# Designing a minibinder for POP5

The target is ribonuclease P/MRP protein subunit POP5 from Puccinia graminis f. sp. tritici.

Target sequence: MVRFKNRYLLIQLIYGPHESSTIGSNHQSGPSGTKQVNEKSLIDLIRQSIQLNFGDLGAGEAGADLTVKYYSPTTSNLILRCKRDQVTKVRASLLFINQINPQTPVIFNGIHVSGTIRKTQSFLIEFDRQQILSFD

Starting binder: MSKKKREELLYRIFKEEIETLKALREEIREIIKKSKDEKESEKIKENFIKRFEKHIKIVKEFVGDPEEFESIFKDFEELIEELIR

Co-folded model of the target and the binder:
Amino acid sequence: MVRFKNRYLLIQLIYGPHESSTIGSNHQSGPSGTKQVNEKSLIDLIRQSIQLNFGDLGAGEAGADLTVKYYSPTTSNLILRCKRDQVTKVRASLLFINQINPQTPVIFNGIHVSGTIRKTQSFLIEFDRQQILSFD
Amino acid sequence: MSKKKREELLYRIFKEEIETLKALREEIREIIKKSKDEKESEKIKENFIKRFEKHIKIVKEFVGDPEEFESIFKDFEELIEELIR
């Protein structure tokens, strides 16, 4: 139905402490195995998770309108857009993504859900500010 | 971030995962019920169980002291049993 509204999900990727300890470089933006992480690989991974949780028909409905609106490899913040009536499938499926690749465990930490991209961006700015202050 | 602060953050994240699943549980049950036949419904339930068990194993790799997270692991087990009932 053309009247359905979108929802925006703010997510932080958190990587495990054991990733790539065998490579001797200090990578502050993330583990070395995450250089292949981009919007396309993320959307594919999320669609696969929806299929695993809710089957082929459920994945078709949720995945068709699923879009990455923002991804920063530096902060590991991600904003997804999906249809309002698909939010539950998407949120539940993000929880069960456990690795970004076979050697790199990950948690998709759902931070915020809003009805507009503007509200989501505002929340992200404040969330990032609080994270910086907590490091000091 | 200190190791202690990271462990406290992870504890809060995993507690929030439990609360998220609790808040969504009725909708998740309805989605599972909407599958067209019992074979598909059972496959979806089996996938939830397998993915949940893998999630617990991954959480144990993330944390330095799994014993401090034992109550979280029990809460996850109870919740997934409730979701597929």

Every structure and binding outcome here is computed, not measured.

## 1. Binder position 58

Is the predicted effect of swapping isoleucine 58 to glutamine positive, negative, or null?

Null, so the starting binder remains the running best. From the binder's second helix, both side chains rest against Asn98 in a target loop. That contact apparently accepts a polar amide as readily as a hydrocarbon.

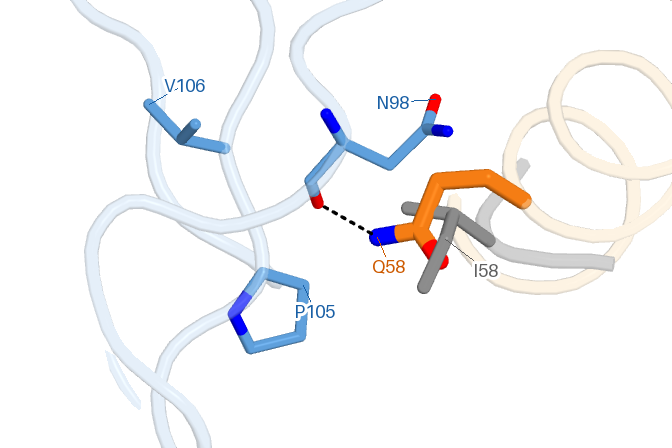
Isoleucine 58 to glutamine beside target Asn98, Pro105 and Val106, with the old side chain gray, the new one orange and target residues blue. Throughout, dashed lines are the polar contacts of just the one model drawn; the text counts only contacts that most of the models share.

## 2. Binder positions 10 and 61

Say we swap leucine 10 to lysine and glutamate 61 to leucine. Gain, loss, or no real change in predicted binding?

Loss. Leu10, in the first helix, grazes target Ile107, while lysine makes no lasting contact. Leu61, in the second, only brushes target Pro17. The binder shifts, losing hydrogen bonds to target Tyr15 and Thr88, but neither swap can be blamed individually.

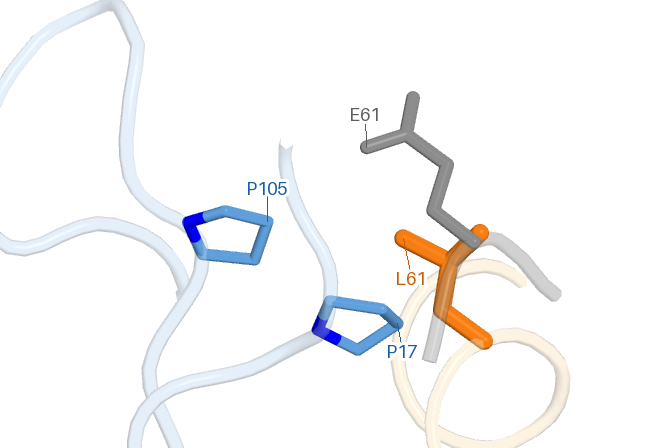
Glutamate 61 to leucine, with target Pro17 and Pro105.

## 3. Binder position 17

Is swapping glutamate 17 to leucine worth it?

Probably, yes. A gain in binding is predicted, and this candidate becomes the running best. Both residues lie against Leu95 on a target helix, a greasy neighbor that likely prefers an uncharged partner. The binder also resettles, so that its Glu16 and Glu19 form salt bridges with target Arg91 and Glu16 meets target Gly110.

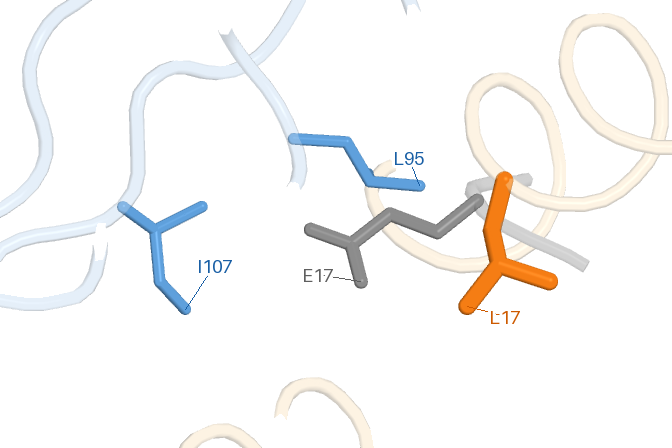
Glutamate 17 to leucine, with target Leu95 and Ile107.

## 4. Binder position 12

Is it true, as my colleague thinks, that swapping arginine 12 to proline gives poorer predicted binding than the running best?

Yes, far poorer. Arg12 only skims the target, around Asn109 and Ile111, and proline holds no contact. The likelier problem is the first helix itself, since proline lacks the backbone hydrogen that a helix uses for bonding. The binder moves, and its Glu19 separates from target Arg91.

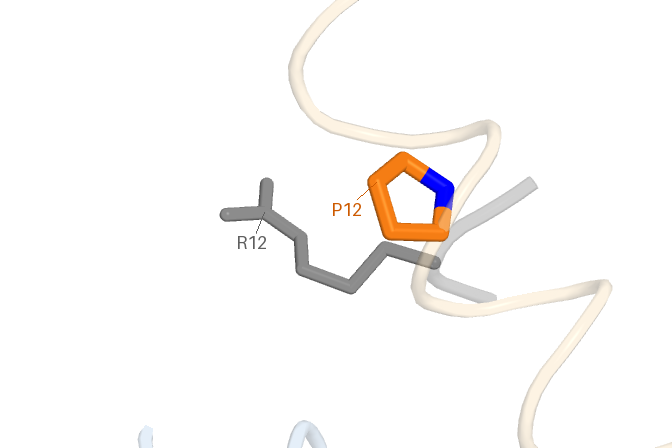
Arginine 12 to proline, with the old binder laid onto the new pose and no target residue near enough to draw.

## 5. Binder positions 48 and 54

What is your verdict on phenylalanine 48 to tyrosine with lysine 54 to asparagine: a help, a hindrance, or neither?

Neither, by prediction, so the pair is not kept. In the second helix, Phe48 nestles against target Phe54 and Phe96, whereas tyrosine only grazes target Asn53 and Phe54. Binder position 54 also loosens its hold on target Asn98. These contacts may be dispensable, or the swaps may offset each other.

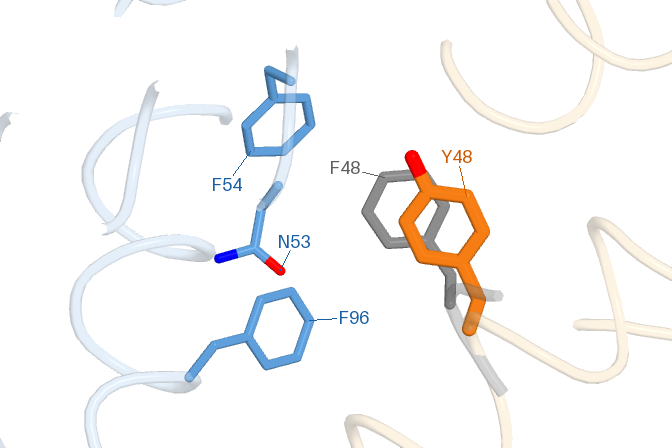
Phenylalanine 48 to tyrosine, with target Asn53, Phe54 and Phe96.

## 6. Binder position 48

Is the computed effect of phenylalanine 48 to leucine on affinity positive, negative, or null?

Negative. Leucine keeps the contact with target Phe96 but loses Phe54. That is an incomplete explanation, because tyrosine also makes little contact and is tolerated. A large aromatic ring may support the binder's shape here in a way leucine cannot.

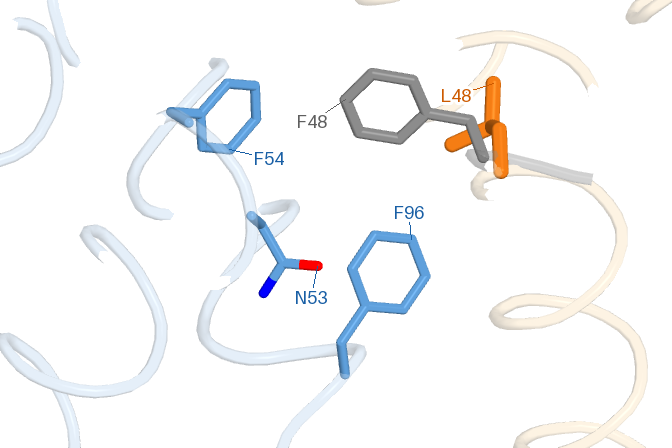
Phenylalanine 48 to leucine, with target Asn53, Phe54 and Phe96.

## 7. Binder position 51

Suppose we swap arginine 51 to serine. Do the predictions show a gain, a loss, or no real change?

A large loss. Arg51 reaches from the second helix to lie against target Leu52 and Phe96 and hydrogen-bond to Asn53. Serine retains only Phe96, and the binder shifts. Arginine probably suits this mixed surface because it combines a long hydrocarbon stem with a polar tip.

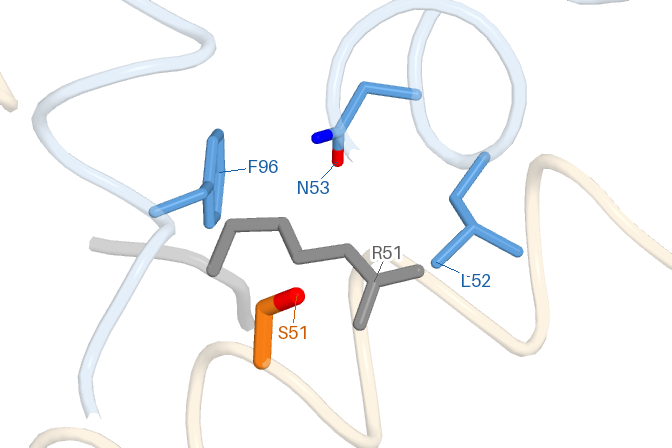
Arginine 51 to serine, with target Leu52, Asn53 and Phe96.

## 8. Binder positions 13 and 16

How about isoleucine 13 to tryptophan together with glutamate 16 to aspartate: worth it?

Probably not; binding is predicted to fall. Ile13 touches target Ile14, while tryptophan spreads over Leu95, Ile107 and Asn109 and hydrogen-bonds to the Phe108 backbone. The shorter Asp16 keeps the salt bridge to target Arg91 but loses Gly110. The binder shifts, and its Glu19 and Thr20 leave Arg91, which may outweigh the new contacts. Either swap could be responsible.

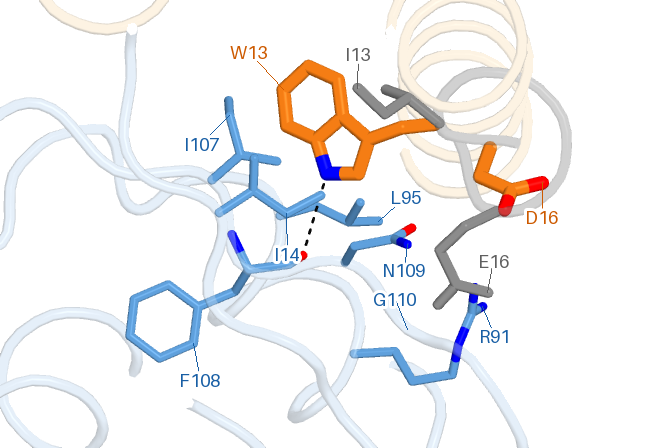
Isoleucine 13 to tryptophan and glutamate 16 to aspartate, with target residues including Arg91, Leu95, Ile107 and Asn109.

## 9. Binder position 52

My colleague expects phenylalanine 52 to methionine to bind more poorly than the running best. Do the predictions agree?

Yes, they do. Phe52, in the second helix, covers target Leu95 and Phe96, while methionine reaches only Phe96. The binder moves and loses the salt bridge from its Glu19 to target Arg91. A broad, rigid ring probably seats better on this hydrophobic patch than a flexible chain.

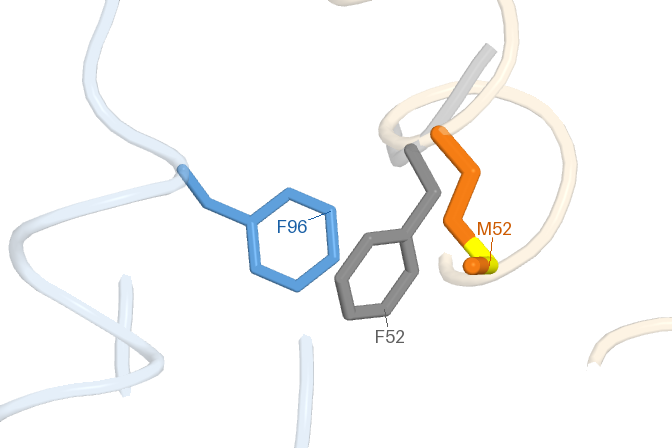
Phenylalanine 52 to methionine beside target Phe96, with the old binder laid onto the new pose.

## 10. Binder position 16

Would you call glutamate 16 to asparagine a help, a hindrance, or neither?

A major hindrance to predicted binding. Glu16 pairs with target Arg91 and lies against Gly110, but the shorter, neutral asparagine finds no stable partner. The binder shifts, and its Glu19 loses Arg91 too. In this candidate, the cost likely comes from both links failing together.

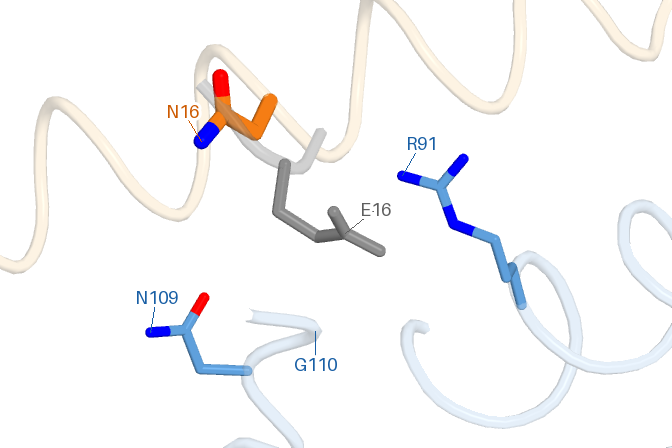
Glutamate 16 to asparagine, with target Arg91, Asn109 and Gly110.

## 11. Binder positions 17 and 48

Is the modelled effect of leucine 17 to alanine plus phenylalanine 48 to tyrosine positive, negative, or null?

Positive, and both swaps enter the new running best. Alanine only brushes target Leu95, where leucine sits snugly. Tyr48 trades firm contact with target Phe54 and Phe96 for a light touch on Asn53 and Phe54. These thinner contacts do not explain the gain. Tyr48 brings no benefit in its earlier pairing, which hints at alanine, but neither swap is tested alone.

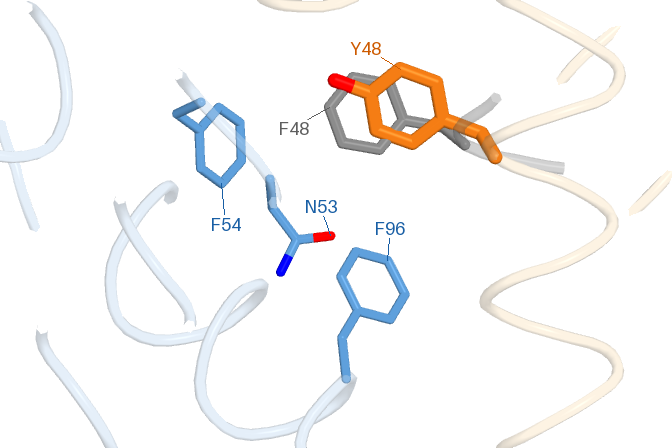
Phenylalanine 48 to tyrosine, with target Asn53, Phe54 and Phe96.

## 12. Binder position 1

Say we swap methionine 1 to serine. Gain, loss, or no real change in expected binding?

No real change, so methionine stays. Neither residue holds on to the target from this loop at the binder's tip, which probably explains why the chemistry matters little.

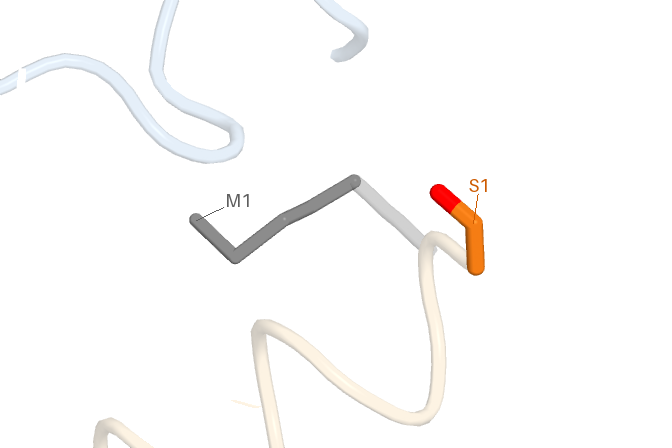
Methionine 1 to serine, with the old binder laid onto the new pose and no target residue within drawing range.

## 13. Binder position 16

Now that the binder carries Ala17 and Tyr48, is glutamate 16 to asparagine worth it?

Not for binding; no change is expected, and glutamate stays. Asparagine gives up the salt bridge, but this time it hydrogen-bonds to target Arg91 and Asn109 and keeps Gly110. Binder Glu19 also holds its salt bridge. Position 16 seems to need a polar link to Arg91, and whether asparagine can supply one depends on the surrounding design.

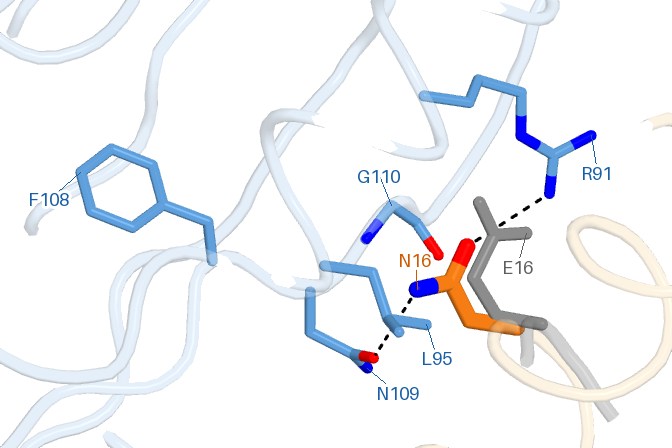
Glutamate 16 to asparagine, with target residues including Arg91, Asn109 and Gly110.

## 14. Binder positions 52 and 61

Is it true, as my colleague suspects, that phenylalanine 52 to methionine with glutamate 61 to tyrosine binds more poorly than the running best?

Yes, predicted binding is much weaker. Methionine again loses target Leu95. Tyr61 settles against target Pro17 and Pro105, where glutamate only grazes Pro17, but binder Glu19 loses target Arg91. Methionine's earlier result makes it a likely contributor, though tyrosine's own effect is unknown.

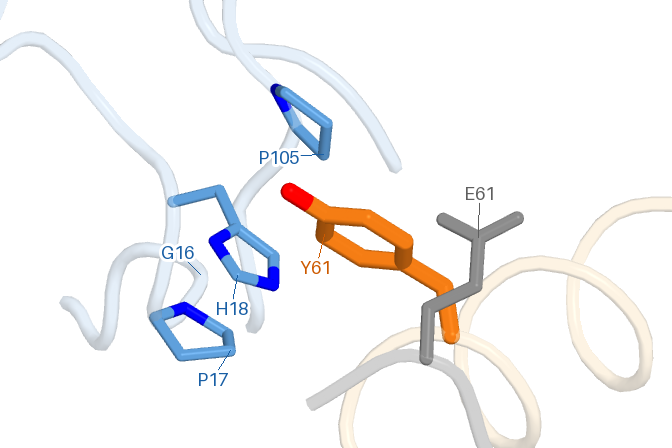
Glutamate 61 to tyrosine, with target Gly16, Pro17, His18 and Pro105.

## 15. Binder position 13

Could you give me your verdict on isoleucine 13 to threonine: a help, a hindrance, or neither?

A severe hindrance, by prediction. Ile13 lightly touches Ile14, Ile107 and Asn109 on the target's strands. Threonine gains a hydrogen bond to Asn109, but the binder shifts and its Glu19 parts from target Arg91. As in the tryptophan candidate, a closer grip here may pull the first helix out of place.

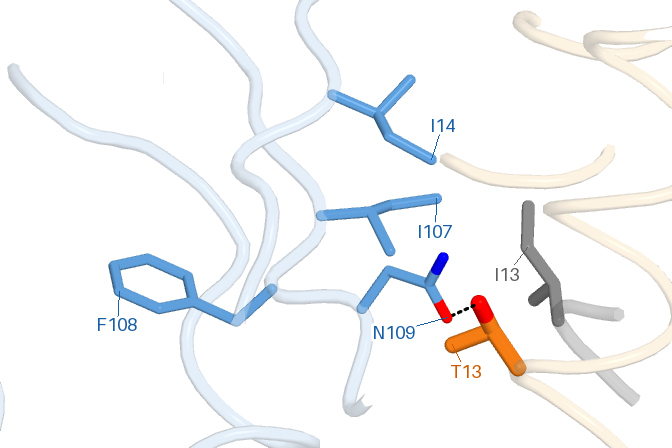
Isoleucine 13 to threonine, with target Ile14, Ile107, Phe108 and Asn109.

## 16. Binder positions 17 and 23

Is the predicted effect of alanine 17 to glycine plus alanine 23 to serine positive, negative, or null?

Strongly negative. Glycine, like alanine, only skims target Leu95, while Ser23 loosens the contact with target Thr88. The binder moves and loses both salt bridges to target Arg91. Both new residues favor helices less than alanine, so the first helix may be less stable, though their effects cannot be separated.

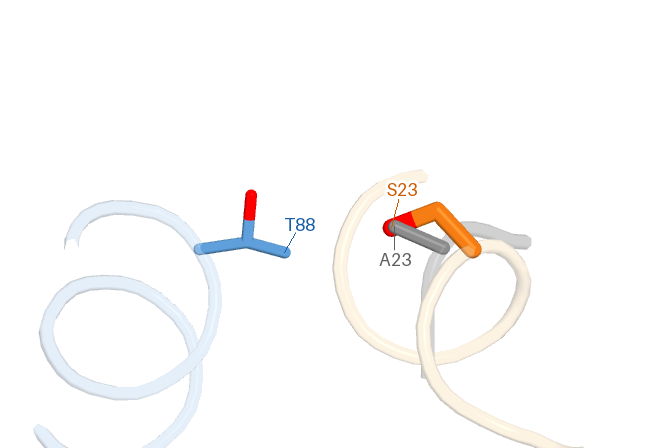
Alanine 23 to serine, with target Thr88.

## 17. Binder position 5

Suppose we swap lysine 5 to glutamate. Gain, loss, or no real change in computed binding?

No real change, so lysine stays. Early in the first helix, Lys5 hydrogen-bonds to the backbone of target Ser134, which glutamate only brushes. This outlying bond appears to contribute little.

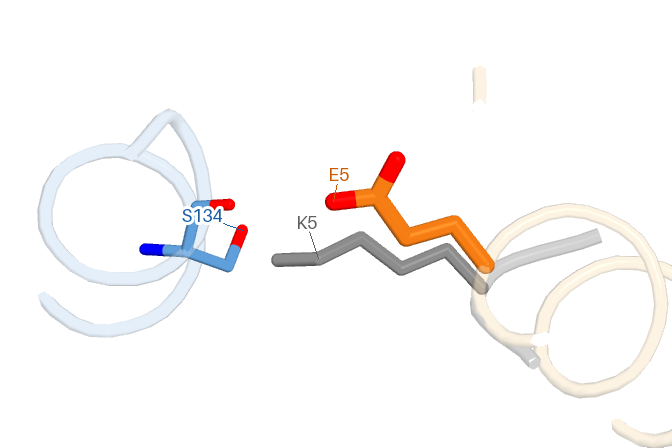
Lysine 5 to glutamate, with target Ser134.

## The best design and what the target wants

Candidate 11 is the best overall, with a confidently modelled interface and far stronger predicted binding than the start. It carries glutamate 17 to alanine, reached by way of leucine, and phenylalanine 48 to tyrosine.

Final binder: MSKKKREELLYRIFKEAIETLKALREEIREIIKKSKDEKESEKIKENYIKRFEKHIKIVKEFVGDPEEFESIFKDFEELIEELIR

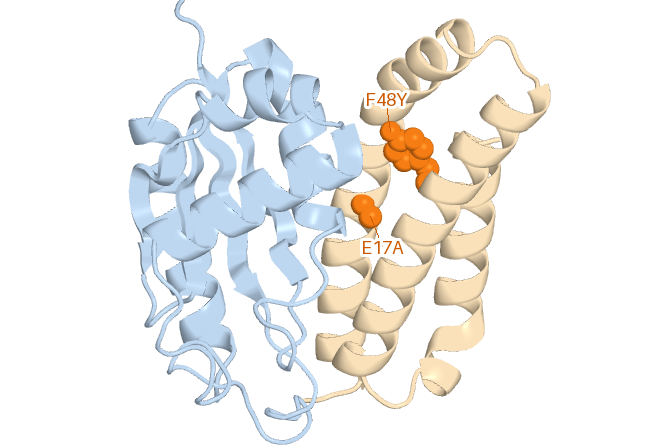
The whole final complex, with the target pale blue, the binder pale orange and side chains that differ from the start as orange spheres.

Along the binder's first helix, the predictions favor polar partners for target Arg91: glutamate at 19, and glutamate at 16, where asparagine works in only one setting. They also favor isoleucine at 13, an uncharged helix former at 17, and keeping alanine at 23.

Along the second helix, they favor an aromatic ring at 48, a long arginine at 51 for target Asn53 and Phe96, and phenylalanine at 52 for target Leu95 and Phe96. Binder Thr20, Leu24, His55 and Phe62 also carry the modelled interface but are untested, while positions 1, 5 and 58 tolerate the swaps tried.

The predictions argue against helix-weakening residues in the first helix, a short side chain at 51, methionine at 52, and new contacts that come at the expense of the links to target Arg91.